# Side-chain swaps in a minibinder against an Arcicella thioredoxin-like protein

The target is a thioredoxin-like protein from Arcicella.

Target sequence: MKPLQKLICLSFLLAFLAFKADTNIDLQTKAKSEHKNIVVYFCGSDWCSICTKFKKSFLVKTEVETLLQSQYVYYVADFPQRTKLEPNLEKYNEFLADKLNPEGEFPLLVIADENLVVKEKIHATLSEDLAFQKLKNNGK

Starting binder sequence: QDLEDLYDEVDAEIEGLSARYRRRVFRIIRFMKQKLEEKKKENGDDAEELEEAIATILKALLQANGNDEKLEEIWQEALEILD

The two are predicted to dock like this:
């Protein structure tokens, strides 16, 4: 194999890996550039009835939705059982769960810094007032 | 053997396994606990049969030995029986 061909193949492979890495760290890059914390919502959209209830009772409230969109990088990490996710999206959601939800709690709302270090966890059993206060206190 | 002993046995059995495997086991356990709580609020009479089904699922989890395919089969069974 000629040395030039090895360099071309290696360069092409590195570009491919960089593209995948950018997809997998998009939340961190965005959070760093915007100087914001990250909120991830872990849910099971087609099996978790408590997740559906938590979304309808809390996350869709105007003041909550506005706070999440304005003061955080907000991401929904869905783990469906019957619906098929795109493989890269599924891998990204598993990566986030390894970092932020190792105990596999559903629903779970996690506040993390720009390096994916957990700051707060909000369970569905927490009162809405306290949940909202945690979101207000960690917003940037 | 009651359910709390079985939950503790599963927790101990999976402690050394991968984070991904443990998350999937916890998903099953949380789902079953939610279904049992819902049943007890509606009707206590059927809770005993549900507790027996949960115990069977917990025993299957103890025998899964970190096998991802067995775990997925157990999860599908839990959905079918308890949902």
């Amino acid at each position: 194999m000629k040395p030039l061909q090895k360099l071309i193949c290696l360069s092409f492979l590195l570009a491919f890996l960089a593209f995948k890495a950018d997809t997998n760290i998009d939340l961190q890059t965005k959070a760093k550039s915007e100087h914001k914390n990250i909120v991830v919502y872990f849910c099971g959209s087609d099996w978790c009835s408590i997740c559906t209830k938590f979304k309808k009772s809390f996350l869709v409230k105007t003041e909550v939705e506005t706070l999440l969109q304005s003061q955080y990088v907000y991401y929904v990490a869905d783990f469906p059982q019957r619906t098929k996710l795109e493989p890269n999206l599924e891998k990204y959601n598993e990566f986030l769960a390894d970092k932020l939800n190792p105990e596999g709690e559903f629903p779970l709302l996690v506040i993390a810094d720009e390096n994916l270090v957990v700051k707060e966890k909000i369970h569905a059993t927490l009162s809405e007032d306290l949940a909202f206060q945690k979101l207000k206190n960690n917003g940037k | 053997q009651d359910l709390e002993d079985l939950y503790d046995e599963v927790d101990a059995e999976i402690e050394g396994l991968s984070a991904r495997y443990r998350r999937r086991v916890f998903r099953i356990i949380r789902f079953m606990k939610q279904k049992l709580e819902e049943k007890k609020k509606e009707n206590g009479d059927d809770a005993e049969e549900l507790e027996e089904a949960i115990a069977t699922i917990l025993k299957a989890l103890l025998q899964a030995n970190g096998n991802d395919e067995k775990l997925e089969e157990i999860w599908q069974e839990a959905l079918e029986i308890l949902d």

All structures and outcomes here are model predictions, and none has been measured in an experiment.

## Asparagine in place of Phe31

For the candidate with asparagine in place of the binder's Phe31, we'd expect binding to be weaker than that of the running best, here the starting design. Phe31 sits on helix 2 and only grazes the target's Trp47. With asparagine, the model cannot place the binder with confidence, so there are no new contacts to compare. A small polar amide may be a poor substitute for a ring beside tryptophan. Phe31 stays.

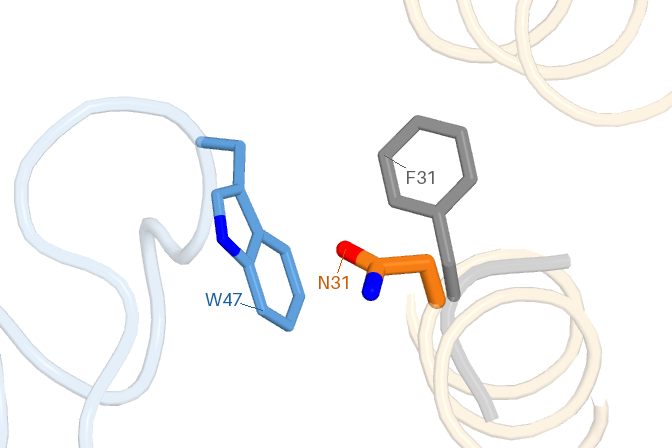
Asparagine in place of Phe31 near the target's Trp47, with the old side chain in gray, the new one in orange and target residues in blue. The close-ups each come from a single predicted structure, whose polar contacts are dashed; the text goes by what most predictions agree on, which may be fewer bonds.

## Glycine in place of Arg30

Glycine in place of Arg30, also on binder helix 2, seems to help predicted binding. The arginine lies against the target's Glu105 and forms a salt bridge with it, whereas glycine makes no stable contact. The contacts do not explain the gain, though removing a long side chain might let neighboring residues settle closer. This candidate becomes the running best.

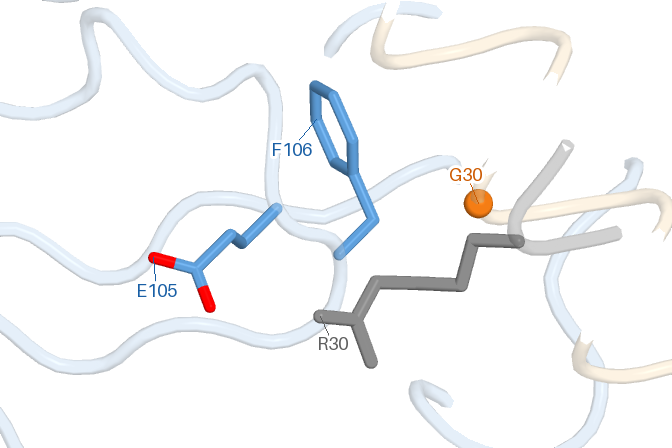
Glycine in place of Arg30, with the target's Glu105 and Phe106.

## Isoleucine in place of Glu72

If isoleucine goes in place of Glu72 on binder helix 4, the running best is expected to remain the better binder. Glu72 hydrogen-bonds to the target's Gln81, which an isoleucine side chain cannot do, and the new residue finds no lasting contact.

Elsewhere, the binder's Gln34 gains contact with the target's Cys48 and a hydrogen bond to the Ser49 backbone. However, binder Arg20 loses its salt bridge to target Glu94, and binder Lys41 comes near the like charge of target Lys53. The cost may be spread over several of these changes. Glu72 is kept.

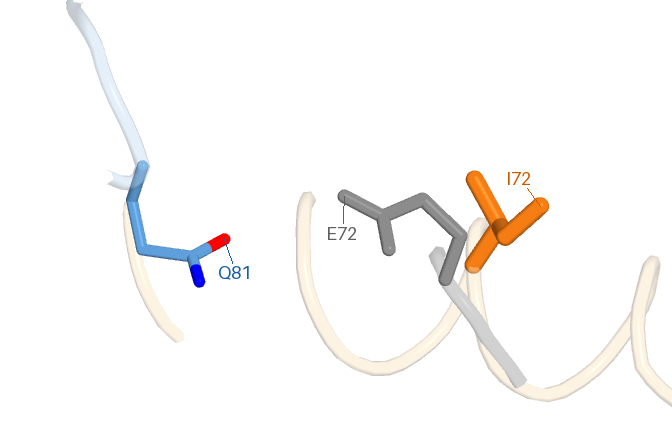
Isoleucine in place of Glu72, with the target's Gln81.

## Phenylalanine in place of Arg27

With phenylalanine in place of the binder's Arg27, the target is predicted to find a much looser partner. Arg27 reaches from helix 2 to lie against the target's Trp47 and Phe106. Another aromatic might seem a natural fit, but the candidate has no reliable bound position. A rigid, broad ring probably cannot follow the path that arginine's flexible chain takes. The swap is dropped.

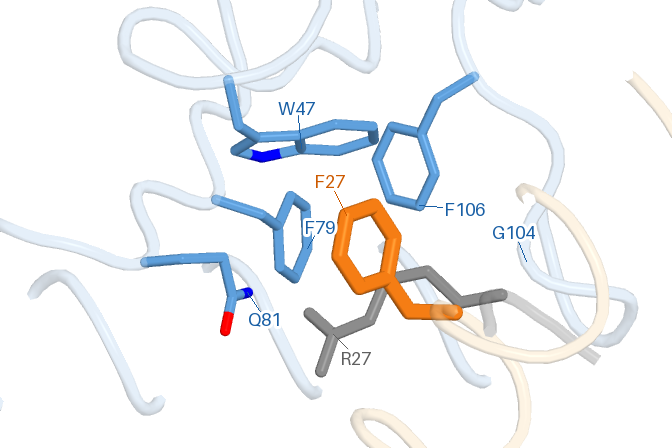
Phenylalanine in place of Arg27, with the target's Trp47, Phe79, Gln81, Gly104 and Phe106.

## Tyrosine in place of Phe31

According to the structural model, tyrosine in place of the binder's Phe31 increases binding to the target. In the running best, Phe31 now rests against the target's Trp47, and tyrosine does the same. The added hydroxyl shows no hydrogen bond to the target, so the contacts leave the gain unexplained. Taken with the asparagine result, this suggests that the position favors an aromatic ring and has room for a polar tip. Tyr31 is carried forward.

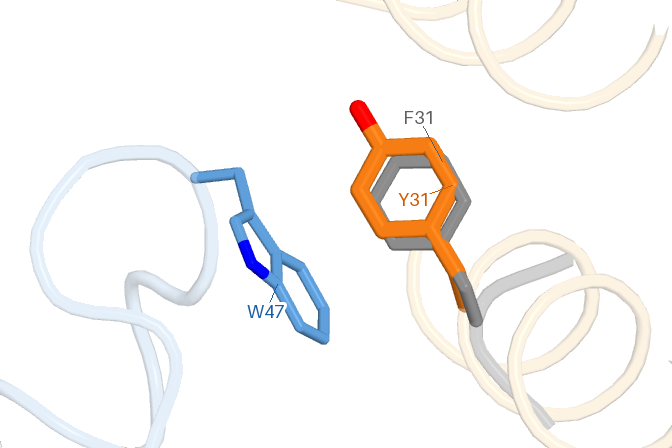
Tyrosine in place of Phe31, with the target's Trp47.

## Glutamine in place of Arg23

With glutamine in place of Arg23 on binder helix 2, we'd expect weaker binding than the running best's. Arg23 forms salt bridges with the target's Glu94 and Asp98 while lying along Ala97, Pro102 and Gly104. Glutamine keeps Ala97 and Pro102 and hydrogen-bonds to Asp98, but gives up the salt bridges and the Gly104 contact.

The binder's Arg27 picks up target Glu94 and Phe79, and its Leu79 trades target Trp47 for Arg82. These adjustments apparently cannot replace a long, positive side chain at this acidic patch. Arg23 stays.

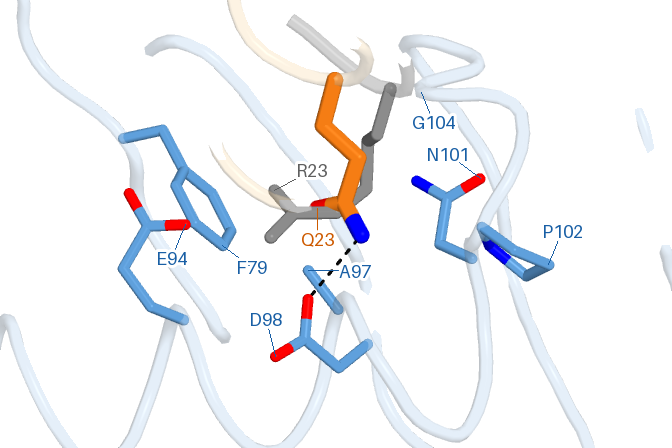
Glutamine in place of Arg23, with target residues including Glu94, Ala97, Asp98, Pro102 and Gly104.

## Phenylalanine in place of Trp75

Phenylalanine in place of Trp75, on binder helix 4, seems to hurt binding in the model. Both rings press against the target's Trp47 and Gln81, but only tryptophan has a ring NH to offer, and the hydrogen bond to Gln81 disappears.

The binder also shifts on the target, bringing its Arg23 against Asp98 and its Arg27 to the target's Phe79 and Glu94. The missing bond and the smaller ring are both plausible causes of the loss. The running best keeps Trp75.

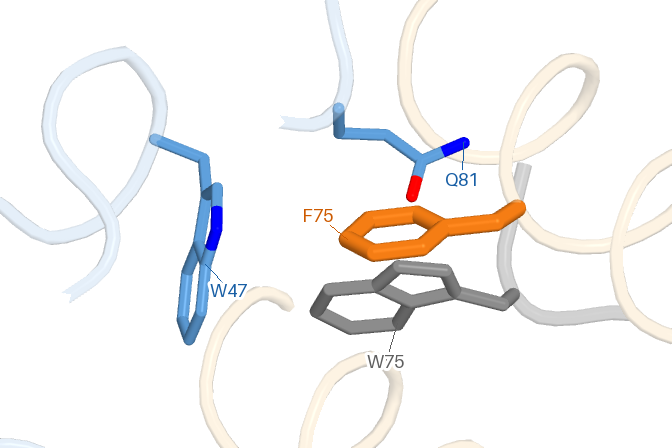
Phenylalanine in place of Trp75, with the target's Trp47 and Gln81.

## Arginine in place of Phe26 and phenylalanine in place of Leu79

If the binder takes arginine in place of Phe26 and phenylalanine in place of Leu79, the running best is predicted to be outperformed by a wide margin. On helix 2, Phe26 merely leans on the target's Glu103, while arginine forms a salt bridge with it and hydrogen-bonds to its backbone. On helix 4, Leu79 touches the target's Trp47 and Gln81, and the larger phenylalanine extends that contact to Arg82.

The binder's Arg20, Arg23 and Arg27 also settle against the target's Glu94, Asp98 and Phe79, respectively, though binder Gln34 loses a hydrogen bond to the backbone of target Phe106. Both swaps make chemical sense, one matching a charge and the other covering more surface, but neither is tested alone, so the credit belongs to the pair. Both enter the running best.

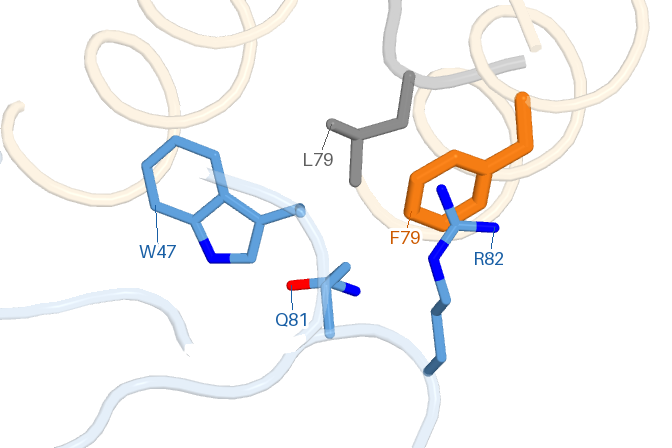
Phenylalanine in place of Leu79, with the target's Trp47, Gln81 and Arg82.

## Methionine in place of Phe79

Given methionine in place of the binder's Phe79, the target is expected to find a looser partner. Methionine still reaches the target's Gln81 and Arg82 but lets go of Trp47. A broad, flat ring seems better able to span this surface than a slender chain. Phe79 is retained.

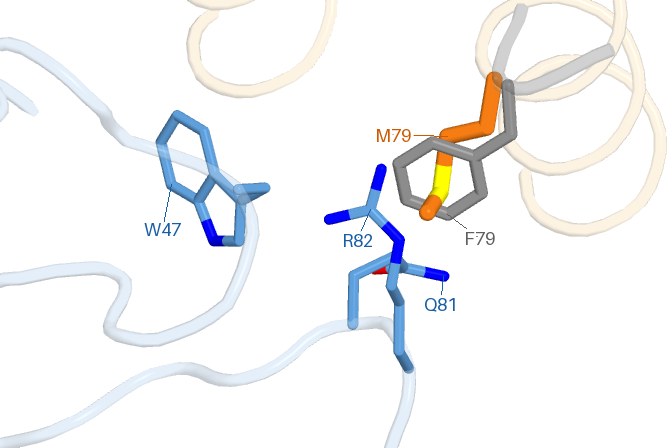
Methionine in place of the binder's Phe79, with the target's Trp47, Gln81 and Arg82.

## Methionine in place of Arg27

The structural model has methionine in place of the binder's Arg27 increasing binding. By now Arg27 lies against the target's Trp47, Phe79 and Phe106 and forms a salt bridge with Glu94. Methionine keeps the aromatic contacts without the salt bridge, and the hydrogen bond from binder Glu72 to target Gln81 also goes.

The likely lesson is that this aromatic cluster wants a flexible, nonpolar chain. Methionine can bend as arginine does, which phenylalanine cannot, and it brings no charge in among the rings. This candidate is the new running best.

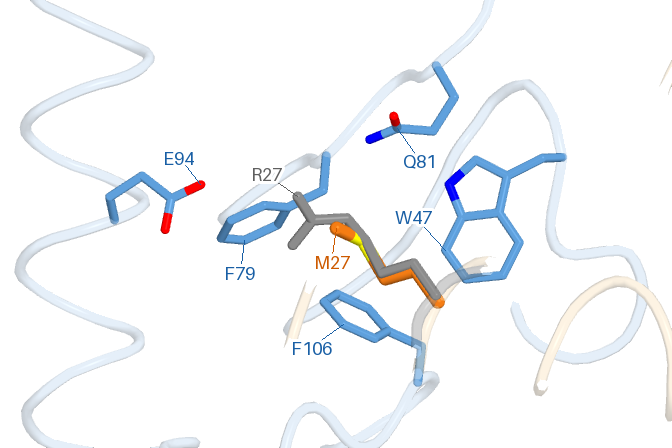
Methionine in place of Arg27, with the target's Trp47, Phe79, Gln81, Glu94 and Phe106.

## Glutamine in place of Phe79

For glutamine in place of the binder's Phe79, we'd expect binding to be far weaker than the running best's. The ring covers the target's Trp47, Gln81 and Arg82, while glutamine only brushes Trp47. Over on helix 2, binder Arg20 stops packing against target Glu94, and binder Arg23 against Asp98 and Pro102. Losing a large nonpolar side chain here appears to loosen the wider interface, at greater cost than with methionine. The swap is dropped.

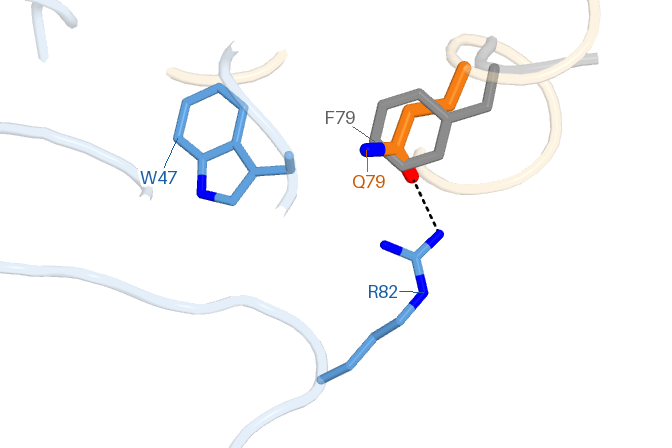
Glutamine in place of the binder's Phe79, with the old binder laid onto the new pose and the target's Trp47 and Arg82 drawn.

## Isoleucine in place of Ala47

Isoleucine in place of the binder's Ala47 seems not to matter for predicted binding. The position is on helix 3, and neither residue makes a lasting contact with the target, so the extra bulk presumably has nothing to engage. The running best is unchanged.

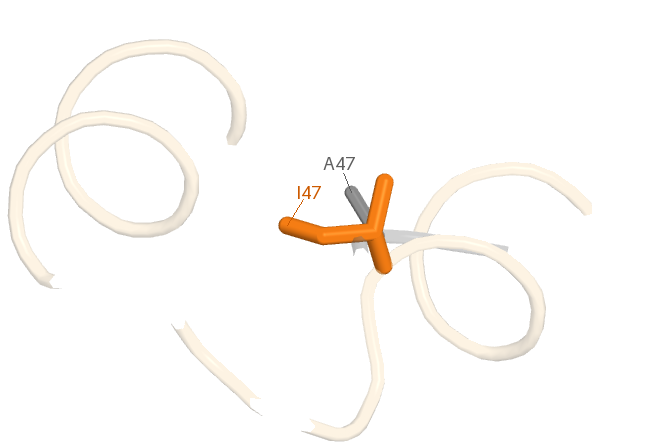
Isoleucine in place of the binder's Ala47, with no target residue near enough to draw.

## Glutamate in place of Gln34

If glutamate goes in place of Gln34 on binder helix 2, the running best is expected to be roughly matched. Gln34 nestles against the target's Cys48 and Ile50, hydrogen-bonding to the backbone of Ser49 and Ile50 and to the Ser49 side chain. Glutamate keeps the packing and the backbone bonds and rests against Ser49. Its bond to the serine side chain is missing, however, as is the one from binder Glu38.

Both residues can accept hydrogen bonds from backbone NH groups, which may be why they perform alike. Gln34 stays.

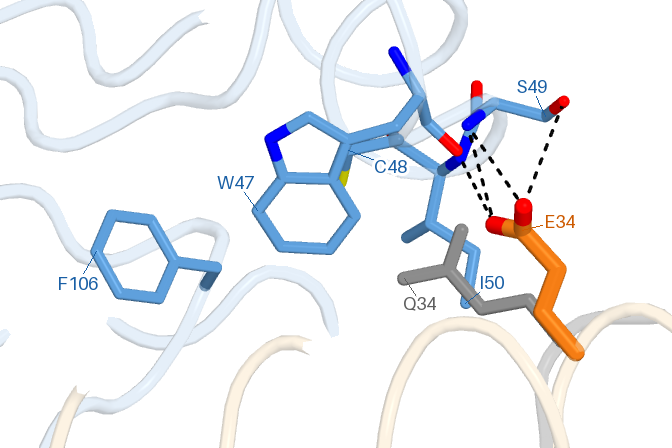
Glutamate in place of Gln34, with the target's Trp47, Cys48, Ser49, Ile50 and Phe106.

## Glutamate in place of Gln34 and methionine in place of Leu62

With glutamate in place of Gln34 and methionine in place of Leu62, the binder is predicted to be an essentially unchanged partner for the target. Glutamate again holds the backbone of the target's Ser49 and Ile50. Position 62, on binder helix 3, has no stable target contact with either side chain. Since glutamate alone is also neutral, the methionine appears to add little. Neither swap is kept.

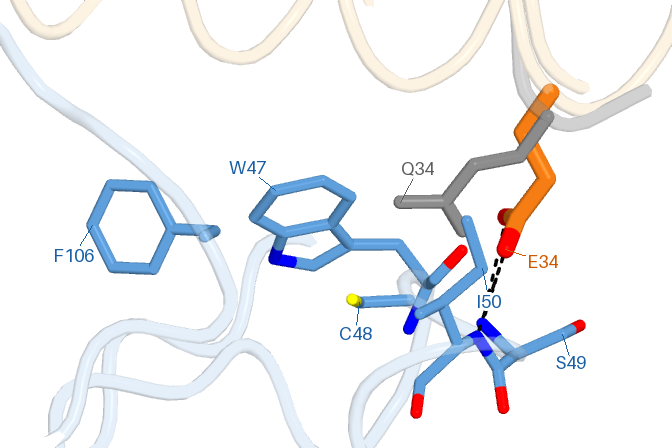
Glutamate in place of Gln34 in the two-swap candidate, with the target's Trp47, Cys48, Ser49, Ile50 and Phe106.

## Leucine in place of Gln34

According to the structural model, leucine in place of the binder's Gln34 sharply decreases binding. Leucine touches only the target's Ile50 and can make none of glutamine's hydrogen bonds. The binder shifts, with its Met27 meeting target Gly104 and its Tyr31 meeting Cys48. Meanwhile, its Arg26 loses the Glu103 backbone, its Glu38 loses Ser49 and its Phe79 loses Gln81.

Read beside the glutamate result, this suggests that the backbone hydrogen bonds at position 34 help hold the whole binder in register. Gln34 remains.

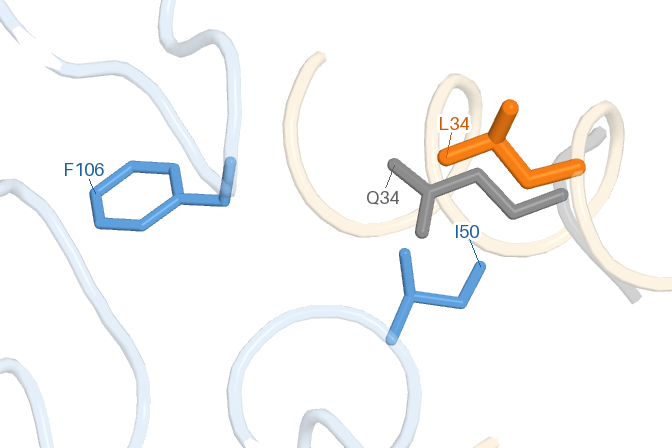
Leucine in place of Gln34, with the old binder laid onto the new pose and the target's Ile50 and Phe106 drawn.

## Asparagine in place of Arg23

For asparagine in place of the binder's Arg23, we'd expect much weaker binding than the running best's. Arginine pairs with the target's Glu94 and Asp98 and runs along Ala97, Pro102 and Gly104. With asparagine, the model finds no trustworthy arrangement of the complex. Like glutamine it is uncharged, and it is shorter still, so both charge and reach probably count. Arg23 is kept.

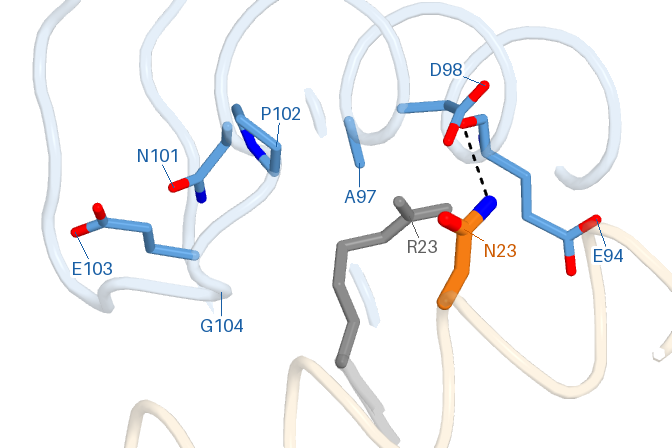
Asparagine in place of Arg23, with target residues including Glu94, Ala97, Asp98, Pro102 and Gly104.

## Asparagine in place of Gln76

Asparagine in place of Gln76, on binder helix 4, seems to hurt predicted binding badly. Gln76 only skims the target's Gln81, and asparagine has no stable contact. Farther away, binder Arg23 stops packing against target Asp98 and Pro102, and binder Met27 leaves the target's Phe79.

So faint a local contact hardly explains so large a loss. Asparagine is less favorable in helices than glutamine and may disturb the stretch carrying the binder's Trp75 and Phe79, but that is conjecture. Gln76 stays.

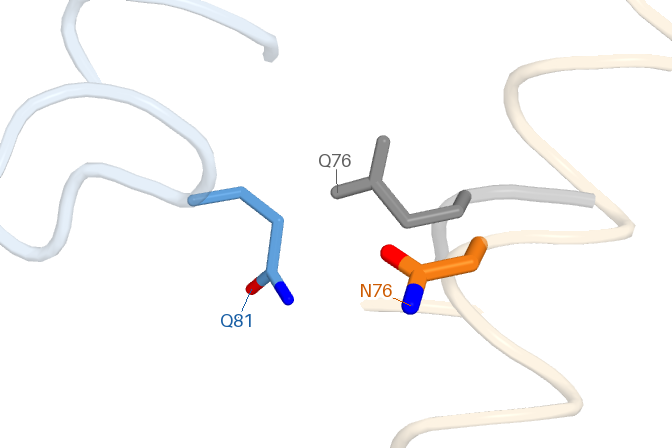
Asparagine in place of Gln76, with the target's Gln81.

## The overall best design

The overall best carries arginine in place of Phe26, methionine in place of Arg27, glycine in place of Arg30, tyrosine in place of Phe31 and phenylalanine in place of Leu79. It is predicted to bind far better than the starting design, and its interface is modelled with confidence.

Final binder sequence: QDLEDLYDEVDAEIEGLSARYRRRVRMIIGYMKQKLEEKKKENGDDAEELEEAIATILKALLQANGNDEKLEEIWQEAFEILD

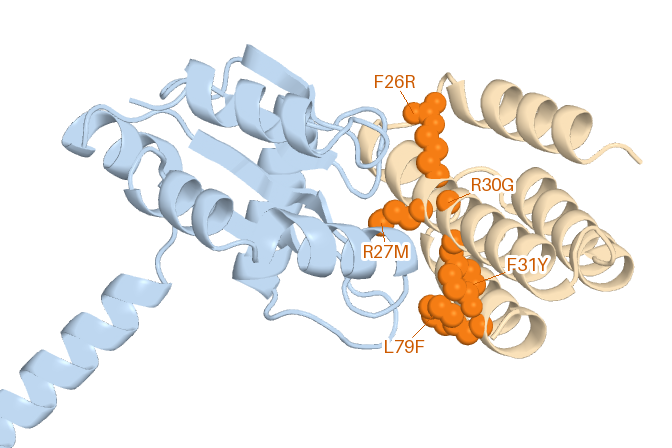
The whole final complex, with the target in pale blue, the binder in pale orange and side chains that differ from the start as orange spheres.

## What this target wants from a binder

The predictions favor surrounding the target's Trp47 with large, mostly nonpolar side chains from binder helices 2 and 4. Position 27 does best with flexible methionine, which also meets the target's Phe79 and Phe106, and position 31 with tyrosine. Position 75 favors tryptophan, which hydrogen-bonds to target Gln81, and position 79 favors phenylalanine, which reaches on to Arg82.

Around this core, the models favor long, positive side chains facing the target's acids, above all binder Arg23 at Glu94 and Asp98. Binder Arg20 also pairs with Glu94, and Arg26 with Glu103, though Arg26 is tested only alongside another swap. Position 34 wants a hydrogen-bond acceptor, glutamine or glutamate, for the target's Ser49 and Ile50 backbone. The binder's Glu38 and Asp83 add untested polar contacts to target Ser49 and Arg82.

The swaps predicted to cost most are a rigid ring at binder position 27, leucine at 34, glutamine at 79 and asparagine at 23 or 76. Glutamine at 23, asparagine at 31, isoleucine at 72, phenylalanine at 75 and methionine at 79 are also disfavored, while the helix 3 swaps offer nothing. Salt bridges are worth judging individually, since the models favor giving them up at positions 27 and 30 but keeping them at 23.